Substitutions in a minibinder against a halobacterial DUF7344 protein

The starting design is a helical minibinder of 91 residues that sits across helices and loops of its target, a DUF7344 domain-containing protein from Halobacteria. All structures and changes in binding described here are computed, with nothing measured at the bench.

Target sequence: MTDDELPDDWAAPPTADEGTRRRLDALLSLLADRRRRDLLYHLETVELTDVGTLAPKVASVSEGASIDDISPDVLQQVQIDLVHVQLPKLADIGAIEYDRRSEMIRCRTLPPMLGQLVDCCRDIEAAET

Starting binder sequence: SRFEEAEEARELLKKNPEVVERIKEQIKKPNNRPLSKEEFDRLMADILKDVKDEKDAERLFKIFSSKYKRLAKEGIRRRQFLRKILGYYLN

This is the structural model for those sequences.
Amino acid sequence: MTDDELPDDWAAPPTADEGTRRRLDALLSLLADRRRRDLLYHLETVELTDVGTLAPKVASVSEGASIDDISPDVLQQVQIDLVHVQLPKLADIGAIEYDRRSEMIRCRTLPPMLGQLVDCCRDIEAAET
Amino acid sequence: SRFEEAEEARELLKKNPEVVERIKEQIKKPNNRPLSKEEFDRLMADILKDVKDEKDAERLFKIFSSKYKRLAKEGIRRRQFLRKILGYYLN
């Protein structure tokens, strides 16, 4: 109802509407997955790709191994995860267009809030030196 | 075609590694506003300024301009665009 319910030392509440706050919650939850962050980082560098090209790259990063060293079983697990989990979630939030029939992936310009968050995550994980 | 353009850009960037290094430097800068045409032109002047073969610089500029025209309609931000053109080299 009013600010009267806040403790004296509590900062003023954020003014963003509830929809914006819920979207932030959803995007932070989505970004709590290491593979999904690595995938988003890679997809920012391409406009068009497909599952066949993408899966070996994702597997290589996940395993810390060259593409040539990735077992067929690991590659298959990554393909299943991409097709059934990762790509549908990225399409739902507007990061990509994913055609399940052709397995083609068009990489859209990220929605502004997601783009901000991805940049922050990338800077933190690359702050590495 | 865009496929042929991408292969050409990749070869040009391999031939001109200073461009790749300047793109990486520009990505590190904090400005991440939507990329206006004026800012695009300044960005291109910076990343292409030391290219020795003027034909290479001209061709890279045309390829990057074509990509900018497509992505500007979607409100592409400066860092996102830089990552897309760096992708010609990485992929």

The binder gathers R2 from its first helix and K67 and R70 from its fourth around target E47, each forming a salt bridge. In the following loop, binder I76 rests on target T109. From the fifth helix, R79 and R83 pair with target D119, and R83 also lies against target E44 and R122. Binder K84 hydrogen bonds to the target backbone at L43, E44 and V46, while the binder's terminal N91 reaches target T45.

With N91Q in place, the target is predicted to be engaged far worse than by the starting design. The asparagine hydrogen bonds to both the backbone and the side chain of target T45, whereas with glutamine the binder cannot be placed reliably. The amide is retained, so I suspect that the extra methylene spoils its fit.

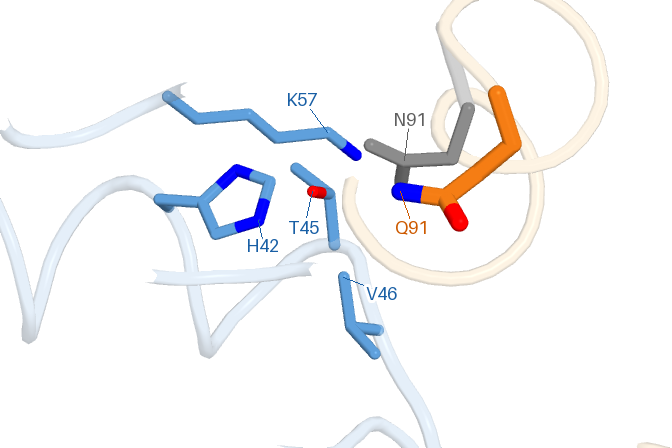
Binder N91Q near target H42, T45, V46 and K57, with the old side chain gray, the new one orange and target residues blue. Throughout, dashed lines are the polar contacts of just the one model drawn; the text goes by what most predictions agree on, which may be fewer bonds.

The R79N candidate's affinity is estimated to be close to that of the running best, which remains the starting design. The shorter asparagine gives up the salt bridge from the fifth helix to target D119 and finds no lasting partner. Apparently that bridge contributes little on balance.

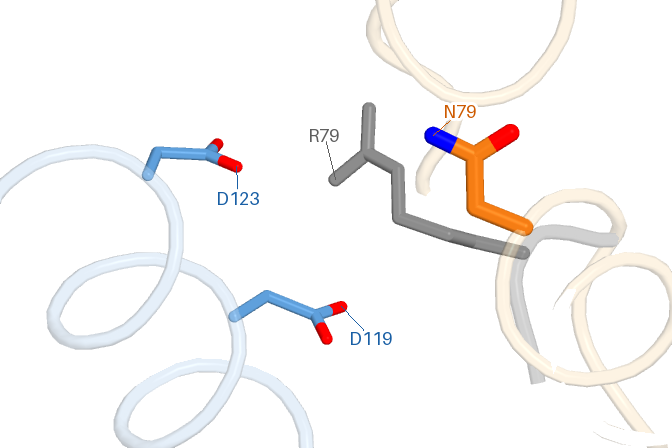
Binder R79N with target D119 and D123.

Modeling suggests that, upon R79H, the binder gains affinity. Histidine replaces the salt bridge with a hydrogen bond to target D119 and also settles against that residue. Since asparagine makes little difference, I attribute the gain to the fit of a compact polar ring more than to the removal of arginine. This candidate becomes the running best.

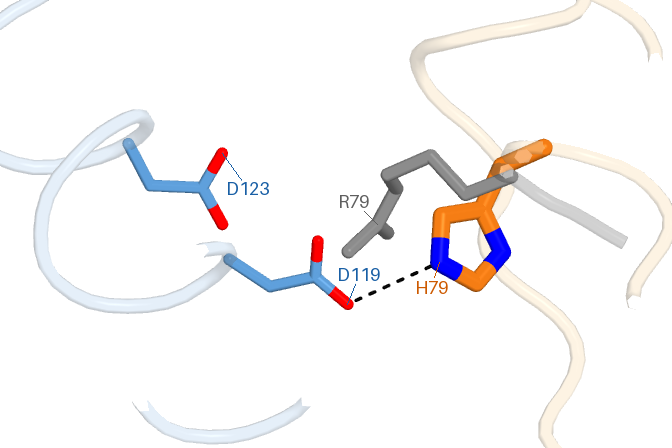
Binder R79H with target D119 and D123.

The way I see it, L71F is a large gain for predicted binding. Leucine, on the fourth helix, only grazes target E47, while phenylalanine lies against it. Binder R70 now packs against E47 too, although K84 loses its packing with target V46. Glutamate has methylene groups behind its charge, and a broad ring plausibly covers them well. F71 is carried forward with H79.

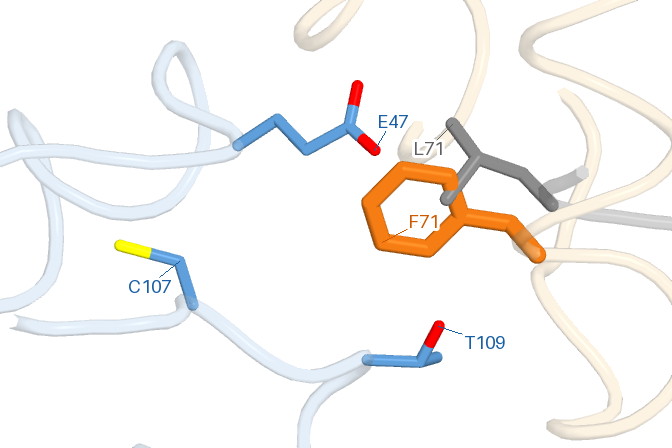
Binder L71F with target E47, C107 and T109.

With R83M in place, modelled engagement is far worse than for the running best. By now this fifth-helix arginine no longer bridges to target D119, but it still lies against target E44 and the like-charged R122. Methionine touches E44 and T45 instead. Binder H79 shifts its hydrogen bond from target D119 to R122, K84 loses its bond to the target L43 backbone, and R70 loses its packing on target E47. Removing an apparent repulsion seems to unsettle the wider interface.

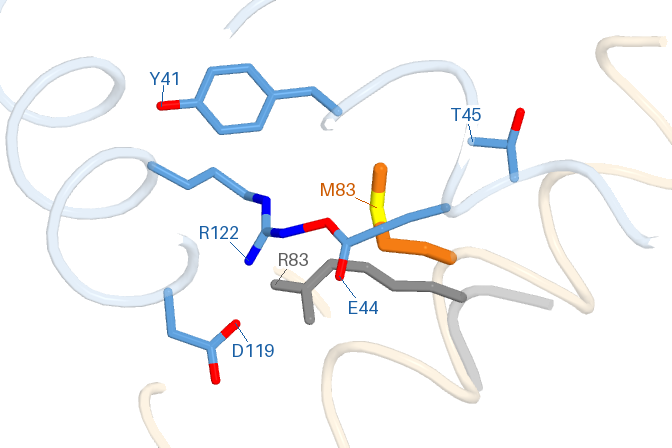
Binder R83M with target Y41, E44, T45, D119 and R122.

The F71M candidate's affinity is estimated to be far lower than that of the running best. Where the ring rests on target E47, methionine merely brushes target C107 and T109, and binder R70 stops packing against E47. Taken with the original leucine, this suggests that the position needs the ring's shape as well as hydrophobicity.

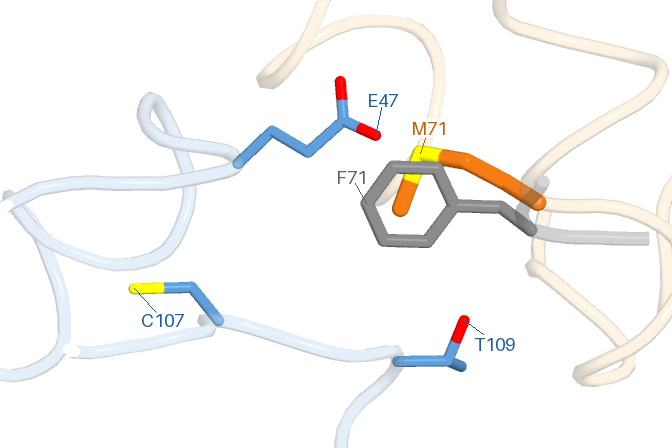
Binder F71M with target E47, C107 and T109.

Modeling suggests that R83V costs the binder a great deal of affinity. Valine keeps target E44 and adds T45, but leaves R122. Binder K84 loses its bond to the target L43 backbone and its packing with E44, and binder R70 loses its packing with target E47. Binder R77 picks up contact with target G115 and a salt bridge to D119, evidently without making up the difference.

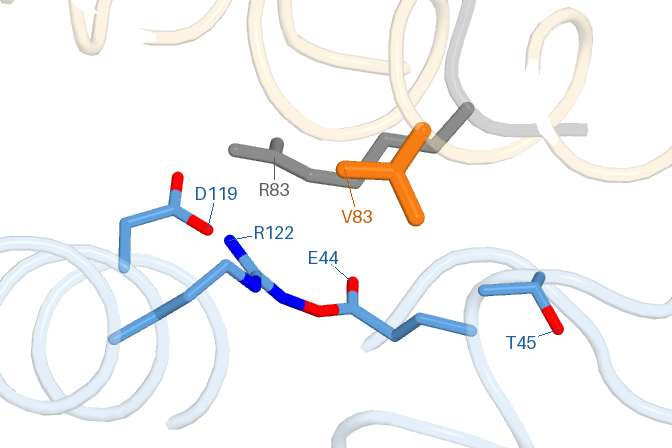
Binder R83V with target E44, T45, D119 and R122.

I read I76L as a loss for predicted binding. Both isomers reach from the binder's loop to rest on target T109, so the contacts do not explain the result. Isoleucine stays.

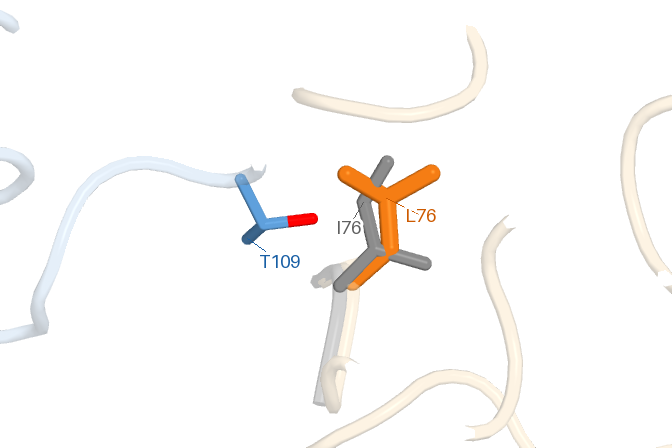
Binder I76L with target T109.

With R83E in place, the target is expected to be engaged far worse than by the running best. Arginine's packing with target E44 and R122 gives way to a complex with no dependable arrangement. Glutamate could in principle pair with R122, but it would also sit near the acidic E44 and D119, which may compound the loss of arginine.

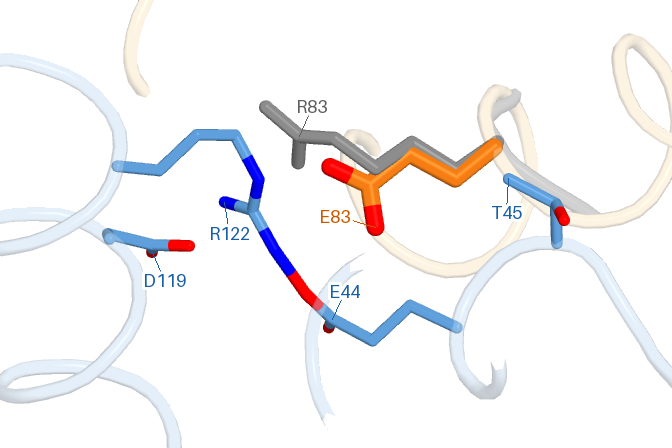
Binder R83E laid onto the earlier design's pose, with target E44, T45, D119 and R122.

The R70K candidate's affinity is estimated to be lower than that of the running best. Lysine keeps the salt bridge from the fourth helix to target E47 but loses the packing. Charge alone seems insufficient, perhaps because arginine's flat guanidinium offers more surface and better hydrogen-bond geometry.

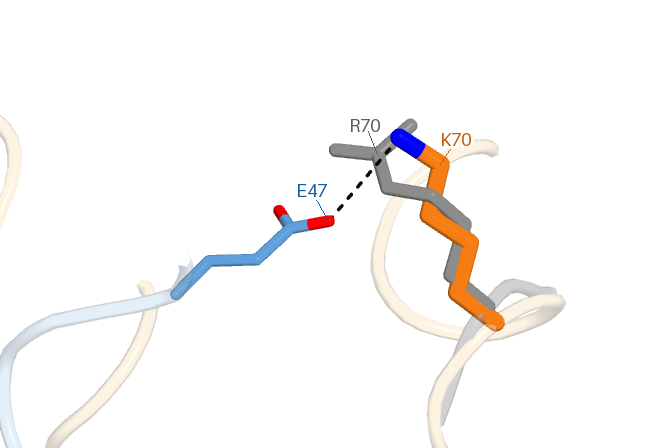
Binder R70K with target E47.

Modeling suggests that, upon G87A, affinity falls steeply. This fifth-helix glycine only just meets target T45, and with alanine no trustworthy pose emerges. I infer that the helix passes too close to the target to accommodate even a methyl group.

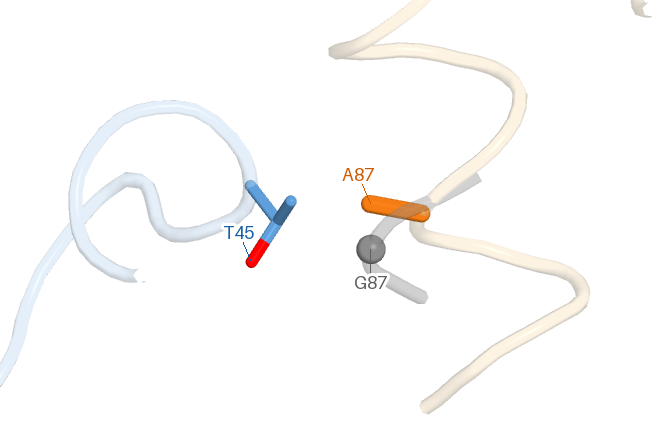
Binder G87A with target T45.

To my eye, K67M is a non-event for predicted binding. Methionine trades the salt bridge to target E47 for packing against the same residue, and binder K84 regains its packing with target V46. The exchange looks about even, and the running best keeps lysine.

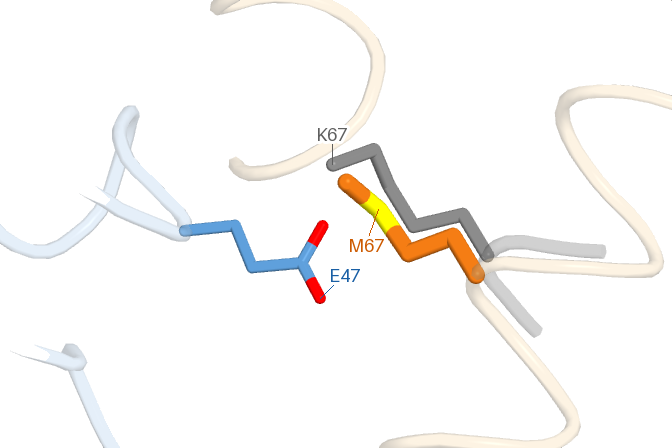
Binder K67M with target E47.

With R2Y in place, the target is predicted to be engaged better than by the running best. Arginine, on the first helix, bridges to target E47 but also sits near the positive target R106. Tyrosine lies against target E47 and L48, and binder F3 joins it on L48, although R70 loses its packing with E47. Added nonpolar contact and relief of repulsion could both contribute. Y2 is carried forward with F71 and H79.

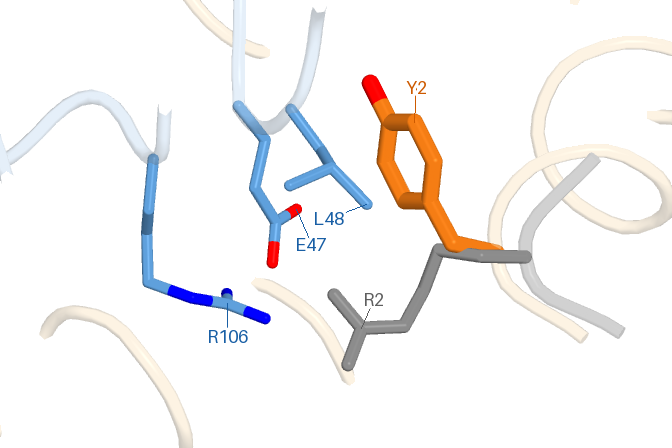
Binder R2Y with target E47, L48 and R106.

The R83Q candidate's affinity is estimated to be far below that of the new running best. Arginine there still lies against target R122, while glutamine leaves the binder's placement uncertain. A neutral polar group thus fails alongside the nonpolar and acidic ones, which points to something in arginine's reach and shape.

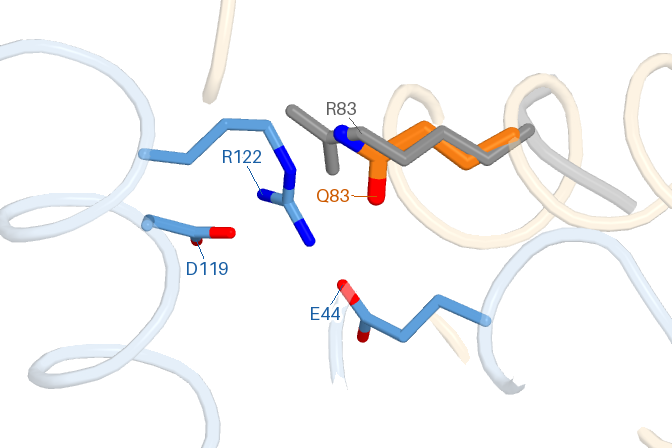
Binder R83Q laid onto the earlier design's pose, with target E44, D119 and R122.

Modeling suggests that, upon Y2K, the binder loses much affinity. Lysine restores a salt bridge to target E47, but the tyrosine's packing disappears, binder F3 leaves target L48, and binder R70 comes near the like charge of target R106. Both basic residues tried here trail tyrosine, so packing seems more valuable than another ion pair.

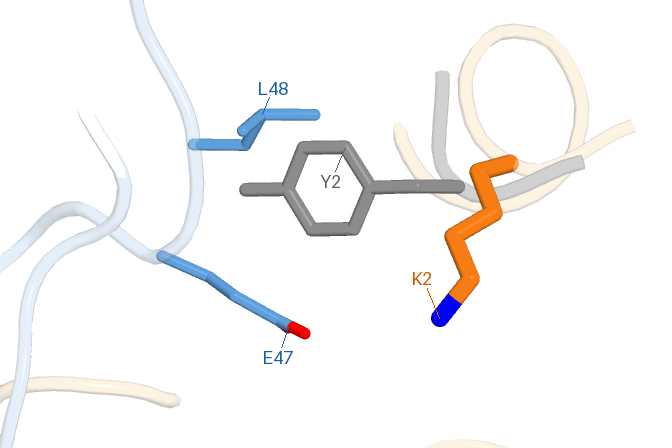
Binder Y2K with target E47 and L48.

As I see it, G75A is a loss for computed binding. The loop glycine skims target T109, and alanine makes no persistent contact. So small a difference explains little, though the turn may need backbone angles that glycine adopts more easily.

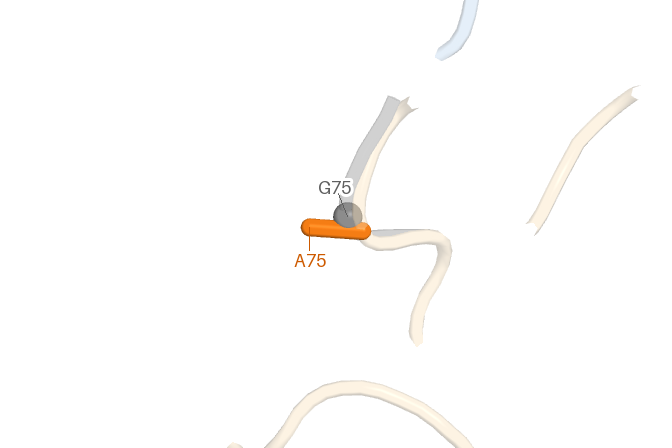
Binder G75A, with no target residue close enough to be drawn.

With G87H in place, predicted engagement is far worse than for the running best. Glycine's light touch on target T45 gives way to a binder with no reliable position. If alanine is already too large here, an imidazole ring would presumably crowd the site as well.

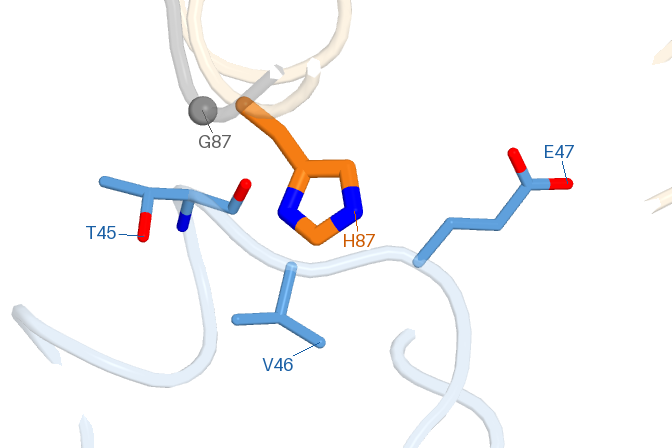
Binder G87H with target T45, V46 and E47.

The G87L candidate's affinity is estimated to be far lower than that of the running best. With leucine replacing the glycine beside target T45, the binder again has no convincing pose. Small, polar and bulky hydrophobic replacements all fare poorly, which fits a lack of room.

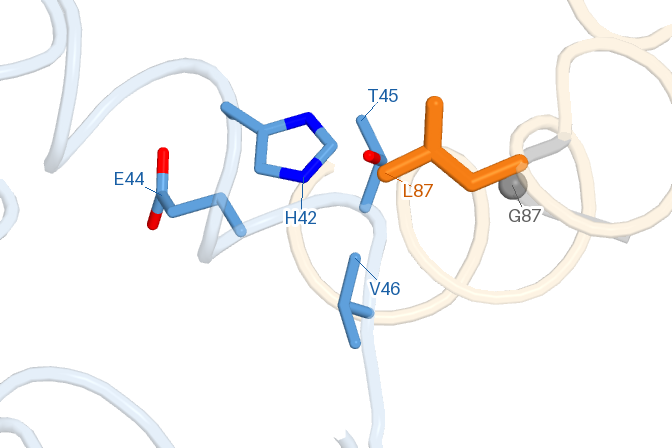
Binder G87L laid onto the earlier design's pose, with target H42, E44, T45 and V46.

The best design overall carries R2Y, L71F and R79H. It is predicted to bind far better than the start, with a confidently modelled interface.

Final binder sequence: SYFEEAEEARELLKKNPEVVERIKEQIKKPNNRPLSKEEFDRLMADILKDVKDEKDAERLFKIFSSKYKRFAKEGIRRHQFLRKILGYYLN

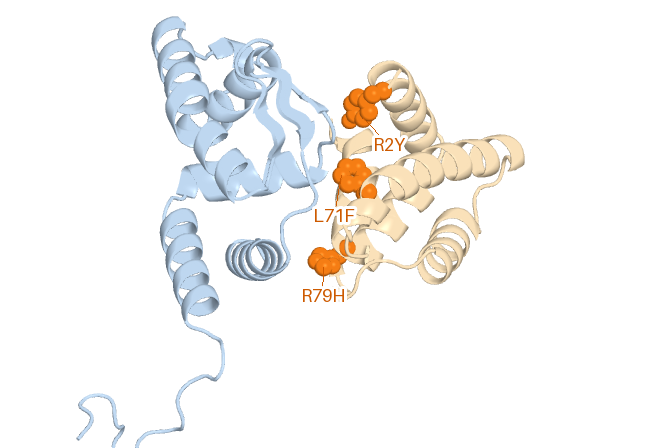
The whole final complex, with the target pale blue, the binder pale orange and side chains that differ from the start shown as orange spheres.

The predictions favor a binder that surrounds target E47 with aromatic packing as well as charge. That means tyrosine at binder position 2, joined by F3 on target L48, phenylalanine at 71 and arginine at 70, while 67 accepts lysine or methionine. At target D119 they prefer histidine at binder position 79, and against target T109 they prefer isoleucine to leucine at 76. Binder K84 and N91 supply hydrogen bonds along target L43 to V46. In the final model, binder E74 also pairs with target R108 and hydrogen bonds to T109, and binder N32 rests on target Q116, although no substitution tests F3, N32, E74 or K84.

The predictions disfavor lengthening the binder's N91, exchanging its rings at 2 and 71 for flexible chains, and adding a side chain at G75 or especially G87. They also favor keeping binder R83 over every replacement tried, despite its closeness to the positive charge of target R122.